The target is a bacterial AraC effector-binding domain-containing protein.

Target sequence: MKHEVRLEASTGSSVAVVHRQATRPQLGAVVQAACGVVWNTLRAAQVAGVGRHVAIYWDDTIRLDVGAEVAEPFAGAGEVVGATLPRGMTAAATHVGPYDQLGGAHQAIQAWCSANGRPLAGPSWEIYGHWQNEWNADPTLIRTDVYYLLADSAS

Starting minibinder sequence: MFKFLKGYSPEIIELAEDAHDDFVENGYIEEDLEAMDDETRNEFYFALGVLIAAVIYWNYFRNR

Structure prediction before any mutation:
């Protein structure tokens, strides 16, 4: 599957996230617990306008934020904090298909940036499309958008 | 069983089943996925998608 890489400005959408750091062996358990914390906290606080889920990867360590878009700035509750997605120009791709093929979108963006002389700033993130009932039976329809912040947008 | 994971490795399928069991044990969802309203079920699939995507990416693509 070929991924088309595009330039897209990130305006810093509002999110509600938890911060986590893990080692590779801990990753499944850490992310699972993070998803539970976000789920429980946002439902208990009755946050309106919860949108697409996000995962933000801050650097080459396993330091990530997990959460969701929110319609209005979230004040915070427990471990879940209000934040914004990184602002600036991004190299981005849309992946339509199974999650186990997402690596292709990441690789396409990295290859494109290298070929076009566009250095990466560090952060990258995935935004998971709102789940559709047909996606369980047909994972070729699943939509995930992948973003990489570009360093030259800060110059 | 999660149909969208058909053909995935046993380790990934077990991770998804463990997440489902954990959410049920904590009272976040019902054991029968079809007994939940669409909103709750779709939010669980959201959480599962994040879990699976993050684990696959870090274990197979970023973690060298």
């Amino acid at each position: 599957m070929k991924h088309e890489v595009r330039l897209e400005a990130s305006t810093g959408s509002s999110v509600a996230v938890v911060h986590r750091q893990a080692t590779r062996p801990q990753l499944g358990a850490v992310v699972q617990a993070a998803c539970g914390v976000v789920w429980n906290t946002l439902r208990a606080a009755q946050v309106a306008g919860v949108g697409r889920h996000v995962a933000i990867y801050w650097d080459d360590t396993i330091r990530l934020d997990v959460g969701a878009e929110v319609a209005e700035p979230f004040a915070g509750a427990g471990e879940v904090v209000g934040a914004t997605l990184p602002r600036g120009m991004t190299a981005a791709a849309t992946h339509v298909g199974p999650y186990d093929q997402l690596g292709g979108a990441h690789q396409a963006i990295q290859a494109w940036c290298s070929a076009n002389g566009r250095p990466l700033a560090g952060p990258s993130w995935e935004i998971y499309g709102h789940w559709q009932n047909e996606w369980n039976a047909d994972p070729t329809l699943i939509r995930t958008d992948v973003y990489y912040l570009l360093a030259d947008s800060a110059s | 069983m999660f149909k969208f994971l058909k053909g995935y490795s046993p380790e990934i399928i077990e991770l998804a089943e463990d997440a489902h069991d954990d959410f049920v044990e904590n009272g976040y969802i019902e054991e029968d996925l079809e007994a939940m309203d669409d909103e709750t079920r779709n939010e669980f699939y959201f959480a599962l998608g994040v879990l699976i995507a993050a684990v696959i990416y870090w274990n197979y693509f970023r973690n060298r």

All structures and binding outcomes here are computed predictions, not measurements.

## Round 1: N59→Y

Binder N59, on helix 2, only grazes target R24 and L27. What does the larger side chain of N59→Y do?

Result: Predicted binding is essentially unchanged, and the starting design stays. Y59 rests against target R24, a contact that apparently adds little.

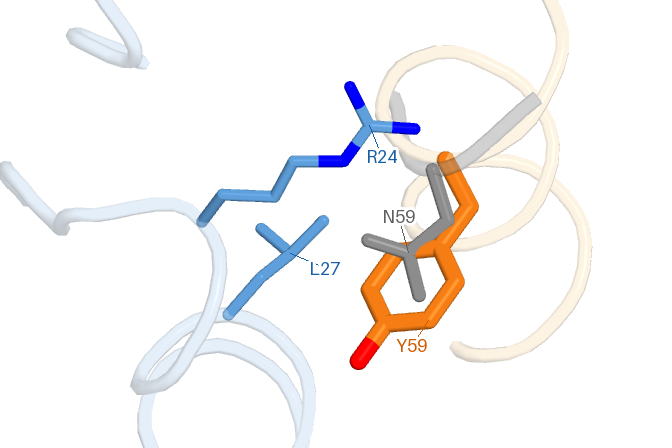
N59→Y beside target R24 and L27, with the old side chain gray, the new one orange and target residues blue. Dashes in these pictures mark polar contacts in a single prediction; a bond that most other predictions lack is treated as absent in the text.

## Round 2: F4→Y + I52→L + R62→N

Binder F4 nestles among target Y99, W131, N136, P139 and I142, hydrogen-bonding to N136 through its backbone. Binder I52 skims target Y99, and R62 forms a salt bridge with target D60. What if all three change?

Result: The variant comes out behind in the prediction. It cannot be placed reliably on the target, so no contacts explain the loss.

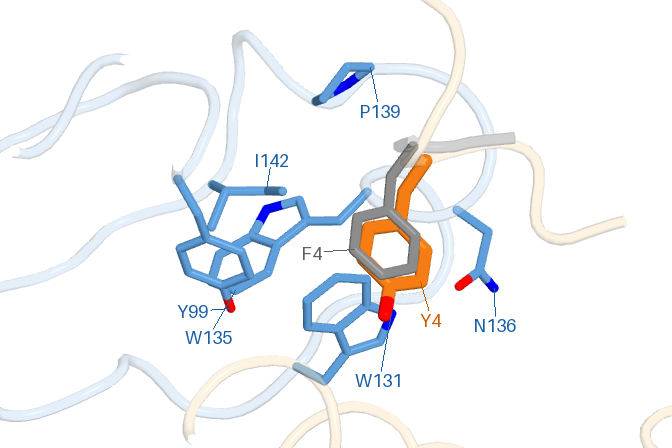
F4→Y among target Y99, W131, N136, P139 and I142.

## Round 3: R62→N

Does R62→N alone, which removes the salt bridge to target D60, make a difference?

Result: The design is about level by the score, and R62 stays. N62 only brushes target R24 and D60. The bridge seems dispensable, so the previous loss probably involves the other swaps.

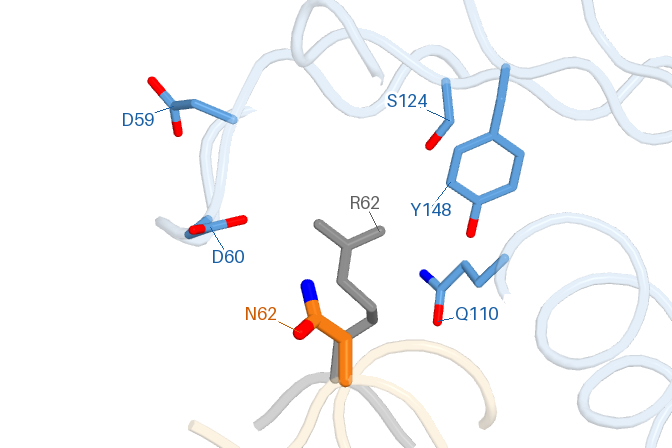
R62→N near target D59 and D60.

## Round 4: I56→W

Binder I56 lies against target D100. How does a bulky tryptophan fare here?

Result: It is predicted to bind worse. W56 still meets target D100, but binder K3 and F4 each lose a backbone hydrogen bond to target N136. The large ring may displace the binder's N-terminal loop.

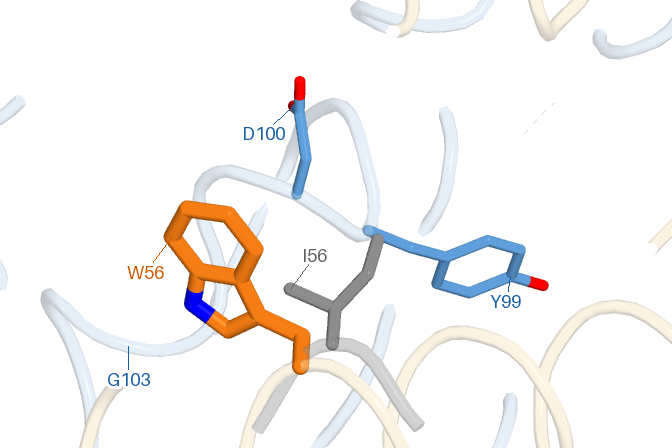
I56→W beside target Y99, D100 and G103.

## Round 5: F4→V + D18→L + F44→L

Binder F4 sits by target Y99 and W131, D18 grazes target Q32, and F44 leans on target W39. What happens when all three become aliphatic?

Result: Predicted binding is greatly reduced, and no dependable bound arrangement emerges. Losing two aromatic rings is a plausible cause, though the swaps cannot be separated here.

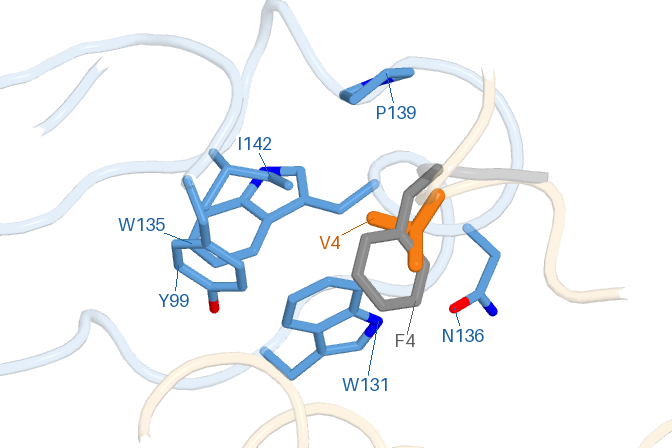
F4→V among target Y99, W131, N136, P139 and I142.

## Round 6: A47→Y

Binder A47, in the middle of helix 2, touches target C35. What follows when its methyl group gives way to a tyrosine side chain?

Result: The swap comes out ahead in the prediction and is carried forward. Y47 reaches target C35, V38, W39 and H53. Its ring probably fills space that alanine leaves empty, outweighing contacts lost by binder V50 and L51.

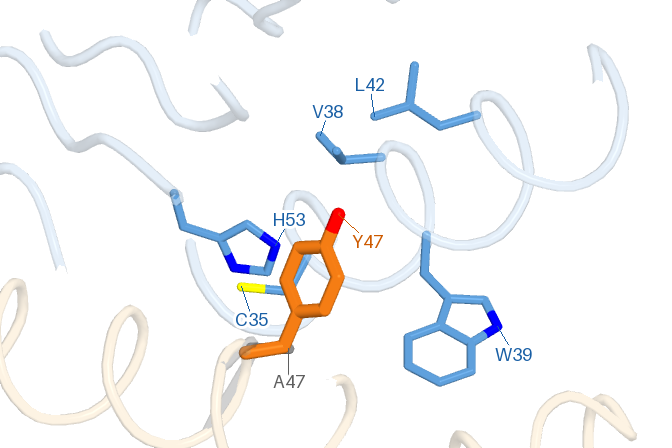
A47→Y with target C35, V38, W39 and H53.

## Round 7: D18→N + Y28→H + N42→Y

Binder D18 skims target Q32, and Y28 covers target G36, W39 and N40. Binder N42 touches target W131 and hydrogen-bonds to N133. How does replacing this trio compare with the best design so far?

Result: The variant is inferior by the score. H28 no longer reaches target G36, and Y42 touches target N133 without the hydrogen bond. Either loss could contribute.

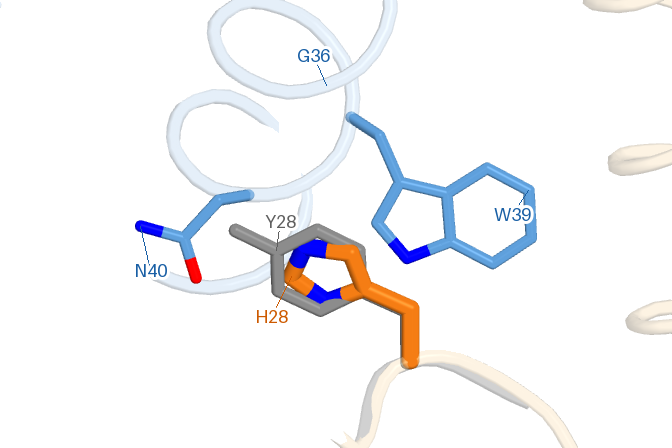
Y28→H beside target G36, W39 and N40.

## Round 8: D18→S

Binder D18, on helix 1, hardly meets target Q32. Does a small, neutral serine change anything?

Result: Predicted binding stays about the same, so the swap is not kept. S18 hydrogen-bonds to target Q32, perhaps merely replacing a bond to water.

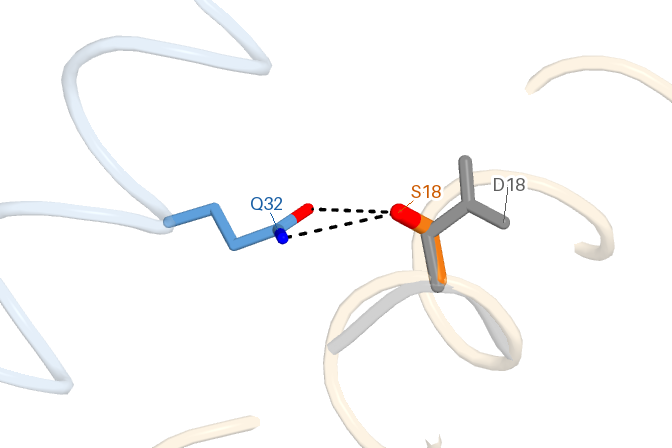
D18→S next to target Q32.

## Round 9: D18→T + Y45→F + Y47→Q

Binder D18 grazes target Q32, while Y45 contacts target W131 and hydrogen-bonds to N136. Binder Y47 spans target C35, V38, W39 and H53. What do these swaps do together?

Result: The design falls far behind in the prediction. T18 remains marginal, F45 lacks the hydrogen bond, and Q47 misses target V38. The two lost tyrosines are the likeliest causes.

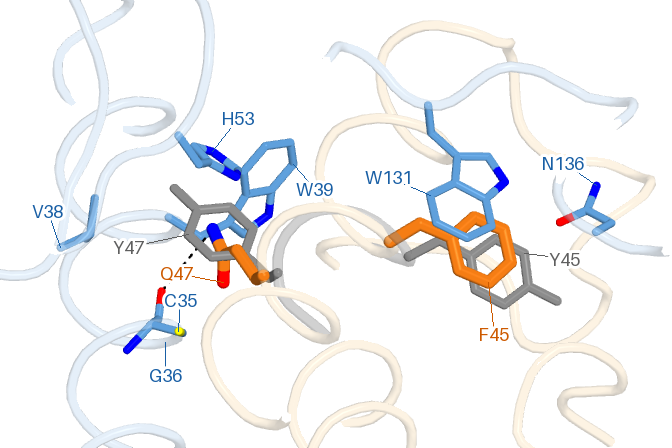
Y47→Q + Y45→F with target C35, V38, W39, H53, W131 and N136.

## Round 10: D22→Y

Binder D22 makes only glancing contact with target Q32. What does an aromatic ring do here?

Result: The prediction is roughly a tie, and D22 stays. Y22 lies on target Q32 and A33, but binder K3 loses target N136 and F4 loses target Y99. Gains and losses may cancel.

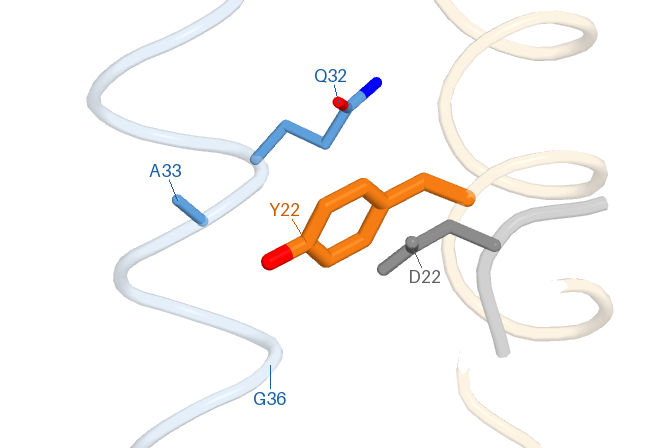
D22→Y beside target Q32, A33 and G36.

## Round 11: F2→V + Y8→I + Y47→Q

Binder F2 brushes target N136, Y8 hydrogen-bonds to the backbone of target Y99 and D100, and Y47 sits against target C35, V38, W39 and H53. What if all three rings are replaced?

Result: The variant is predicted to bind much worse. V2 has no lasting contact, and I8 cannot make the tyrosine's hydrogen bonds. Q47 bonds to target H53 but again misses V38, suggesting that this bond cannot offset the combined losses.

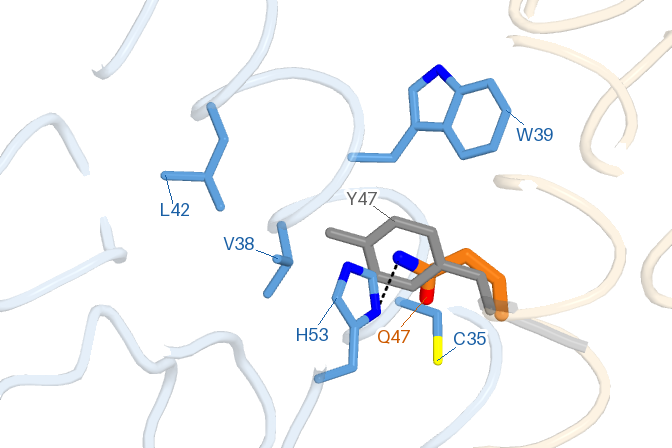
Y47→Q with target C35, V38, W39 and H53.

## Round 12: N42→H + F44→I + Y47→H

Binder N42 meets target W131 and N133, while F44 and Y47 share target W39, with Y47 also reaching target C35, V38 and H53. How do two histidines and an isoleucine compare?

Result: Predicted binding is sharply reduced. H42 and H47 add hydrogen bonds to the target backbone, but I44 scarcely reaches target W39 and H47 misses target V38. The lost nonpolar packing probably matters more than the new bonds.

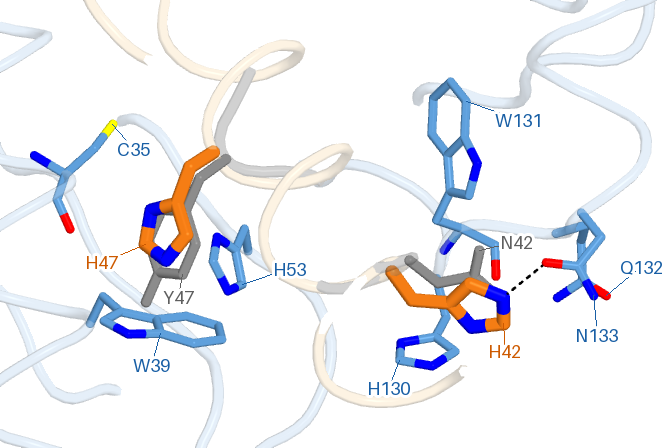
Y47→H + N42→H with target C35, W39, H53, W131 and N133.

## Round 13: D38→E + R41→K + F46→Q

Binder D38 hydrogen-bonds to target N133, which binder R41 just skims. Binder F46 lies against target R52, H53, Y128, G129 and H130. What comes of two conservative swaps and a ring turned into an amide?

Result: The variant is far superior by the score and becomes the best design so far. E38 keeps the bond to target N133 and adds packing, K41 makes no stable contact, and Q46 touches target H53, Y128 and W131. Binder N42 and N59 gain hydrogen bonds to the target backbone at W131 and R24. Glutamine may suit this partly polar patch better than phenylalanine, but no swap can be credited alone.

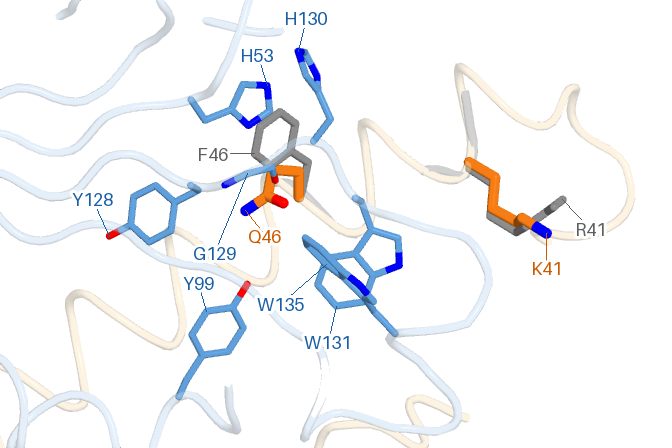
F46→Q + R41→K with target H53, Y128, G129, H130 and W131.

## Round 14: F44→L

Binder F44 rests on target W39. How does leucine, also hydrophobic but not aromatic, compare?

Result: It comes out far behind in the prediction. L44 still touches target W39, but binder Y28 loses that contact, and K3 and F4 lose target A137 and I142, respectively. The phenyl ring probably organizes the packing around the tryptophan.

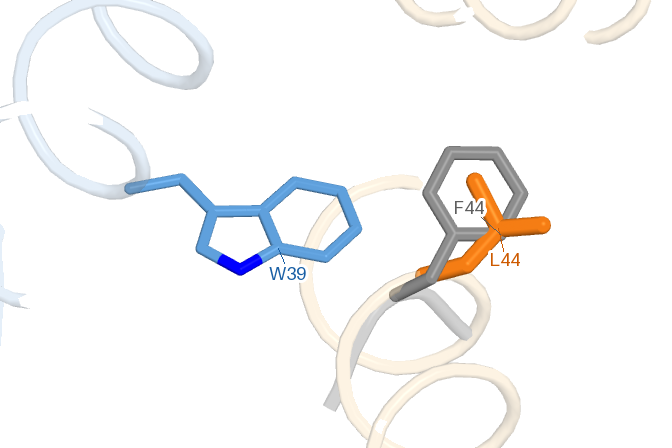
F44→L against target W39.

## Round 15: Y8→N + F44→Y + G49→V

Binder Y8 bonds to the backbone of target Y99 and D100, F44 touches target W39, and G49 grazes target Y99 and Y128. What is the effect of changing all three?

Result: The design is far inferior by the score. N8 bonds only to target D100, Y44 stays on target W39, and V49 presses on target Y99, Y128 and W131. Binder K3 and F4 lose hydrogen bonds to target N136, so a disturbed N-terminal loop may be responsible.

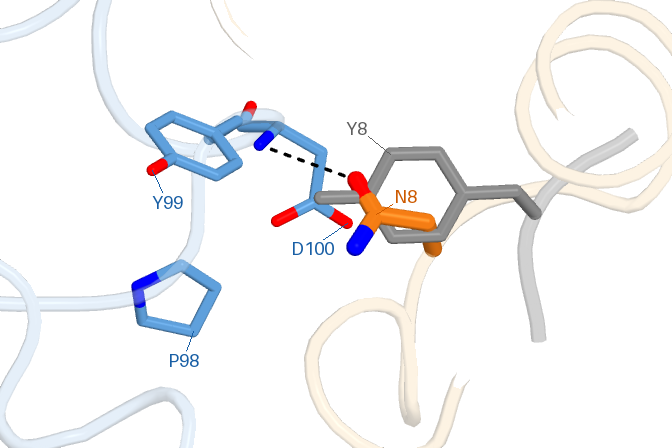
Y8→N beside target P98, Y99 and D100.

## Round 16: E38→A + Y47→N + Y57→N

Binder E38 bonds to target N133, and Y47 contacts target C35, V38, W39 and H53. Binder Y57 touches the target's own Y57 and H106 and bonds to target Y148. What happens when all three shrink?

Result: Predicted binding is reduced. A38 lets go of the target, N47 bonds to target H53 but loses V38 and W39, and N57 shifts to target L102 and G103. The shorter side chains probably cover too little surface.

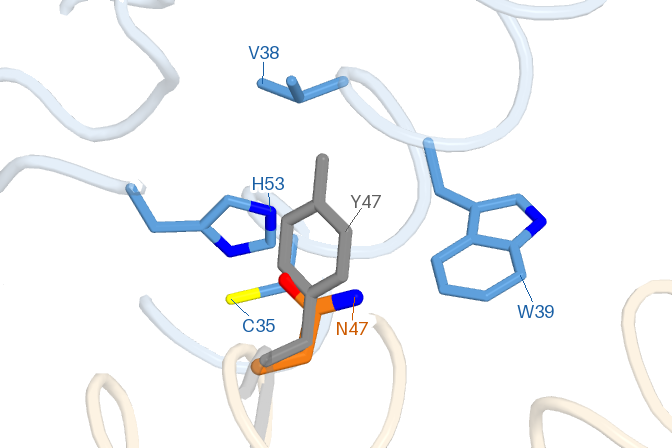
Y47→N with target C35, V38, W39 and H53.

## Round 17: D18→S

Binder D18 still only skims target Q32. Does D18→S act differently now that helix 2 has changed?

Result: Predicted binding is again about unchanged, and D18 stays. S18 forms its hydrogen bond to target Q32, apparently with little net benefit.

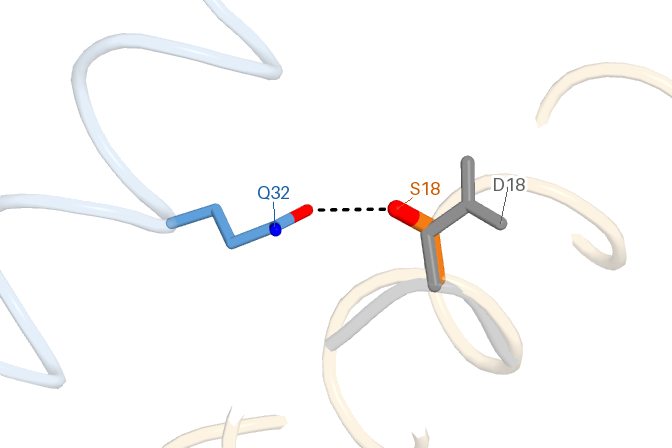
D18→S beside target Q32.

## The design and its lessons

The best design overall carries D38→E + R41→K + F46→Q + A47→Y. It is predicted to bind far better than the start, with a confidently modelled interface.

Final sequence: MFKFLKGYSPEIIELAEDAHDDFVENGYIEEDLEAMDEETKNEFYQYLGVLIAAVIYWNYFRNR

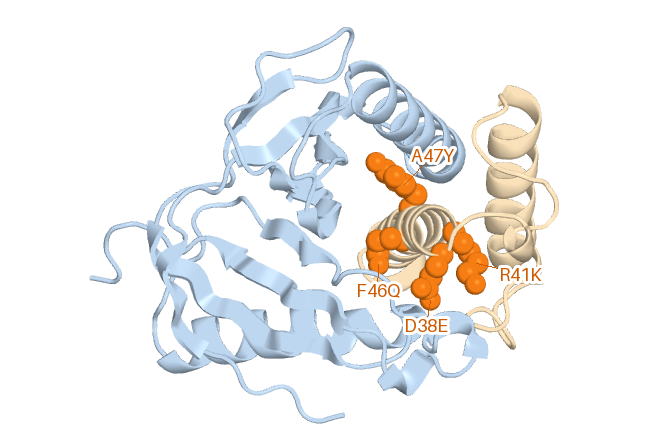
The final complex, with the target pale blue, the binder pale orange and the side chains that differ from the start as orange spheres.

The predictions favor aromatic packing around target W39. Single swaps give the clearest evidence: tyrosine beats alanine at binder position 47, and phenylalanine far outdoes leucine at 44. On the side facing target W131 and N133, they favor polar E38 and Q46, supported only as a set with K41, alongside the hydrogen-bonding binder residues N42 and Y45.

They also favor keeping the binder's N-terminal loop, with the F4 ring by target Y99 and W131 and the Y8 hydroxyl bonded to the target backbone, although that evidence comes from combined swaps. Changes to avoid are tryptophan at binder position 56, leucine at 44 and, probably, smaller polar residues at 47. The single swaps at binder positions 18, 22, 59 and 62 hardly move predicted binding, so an extra contact or a salt bridge is not automatically an advantage.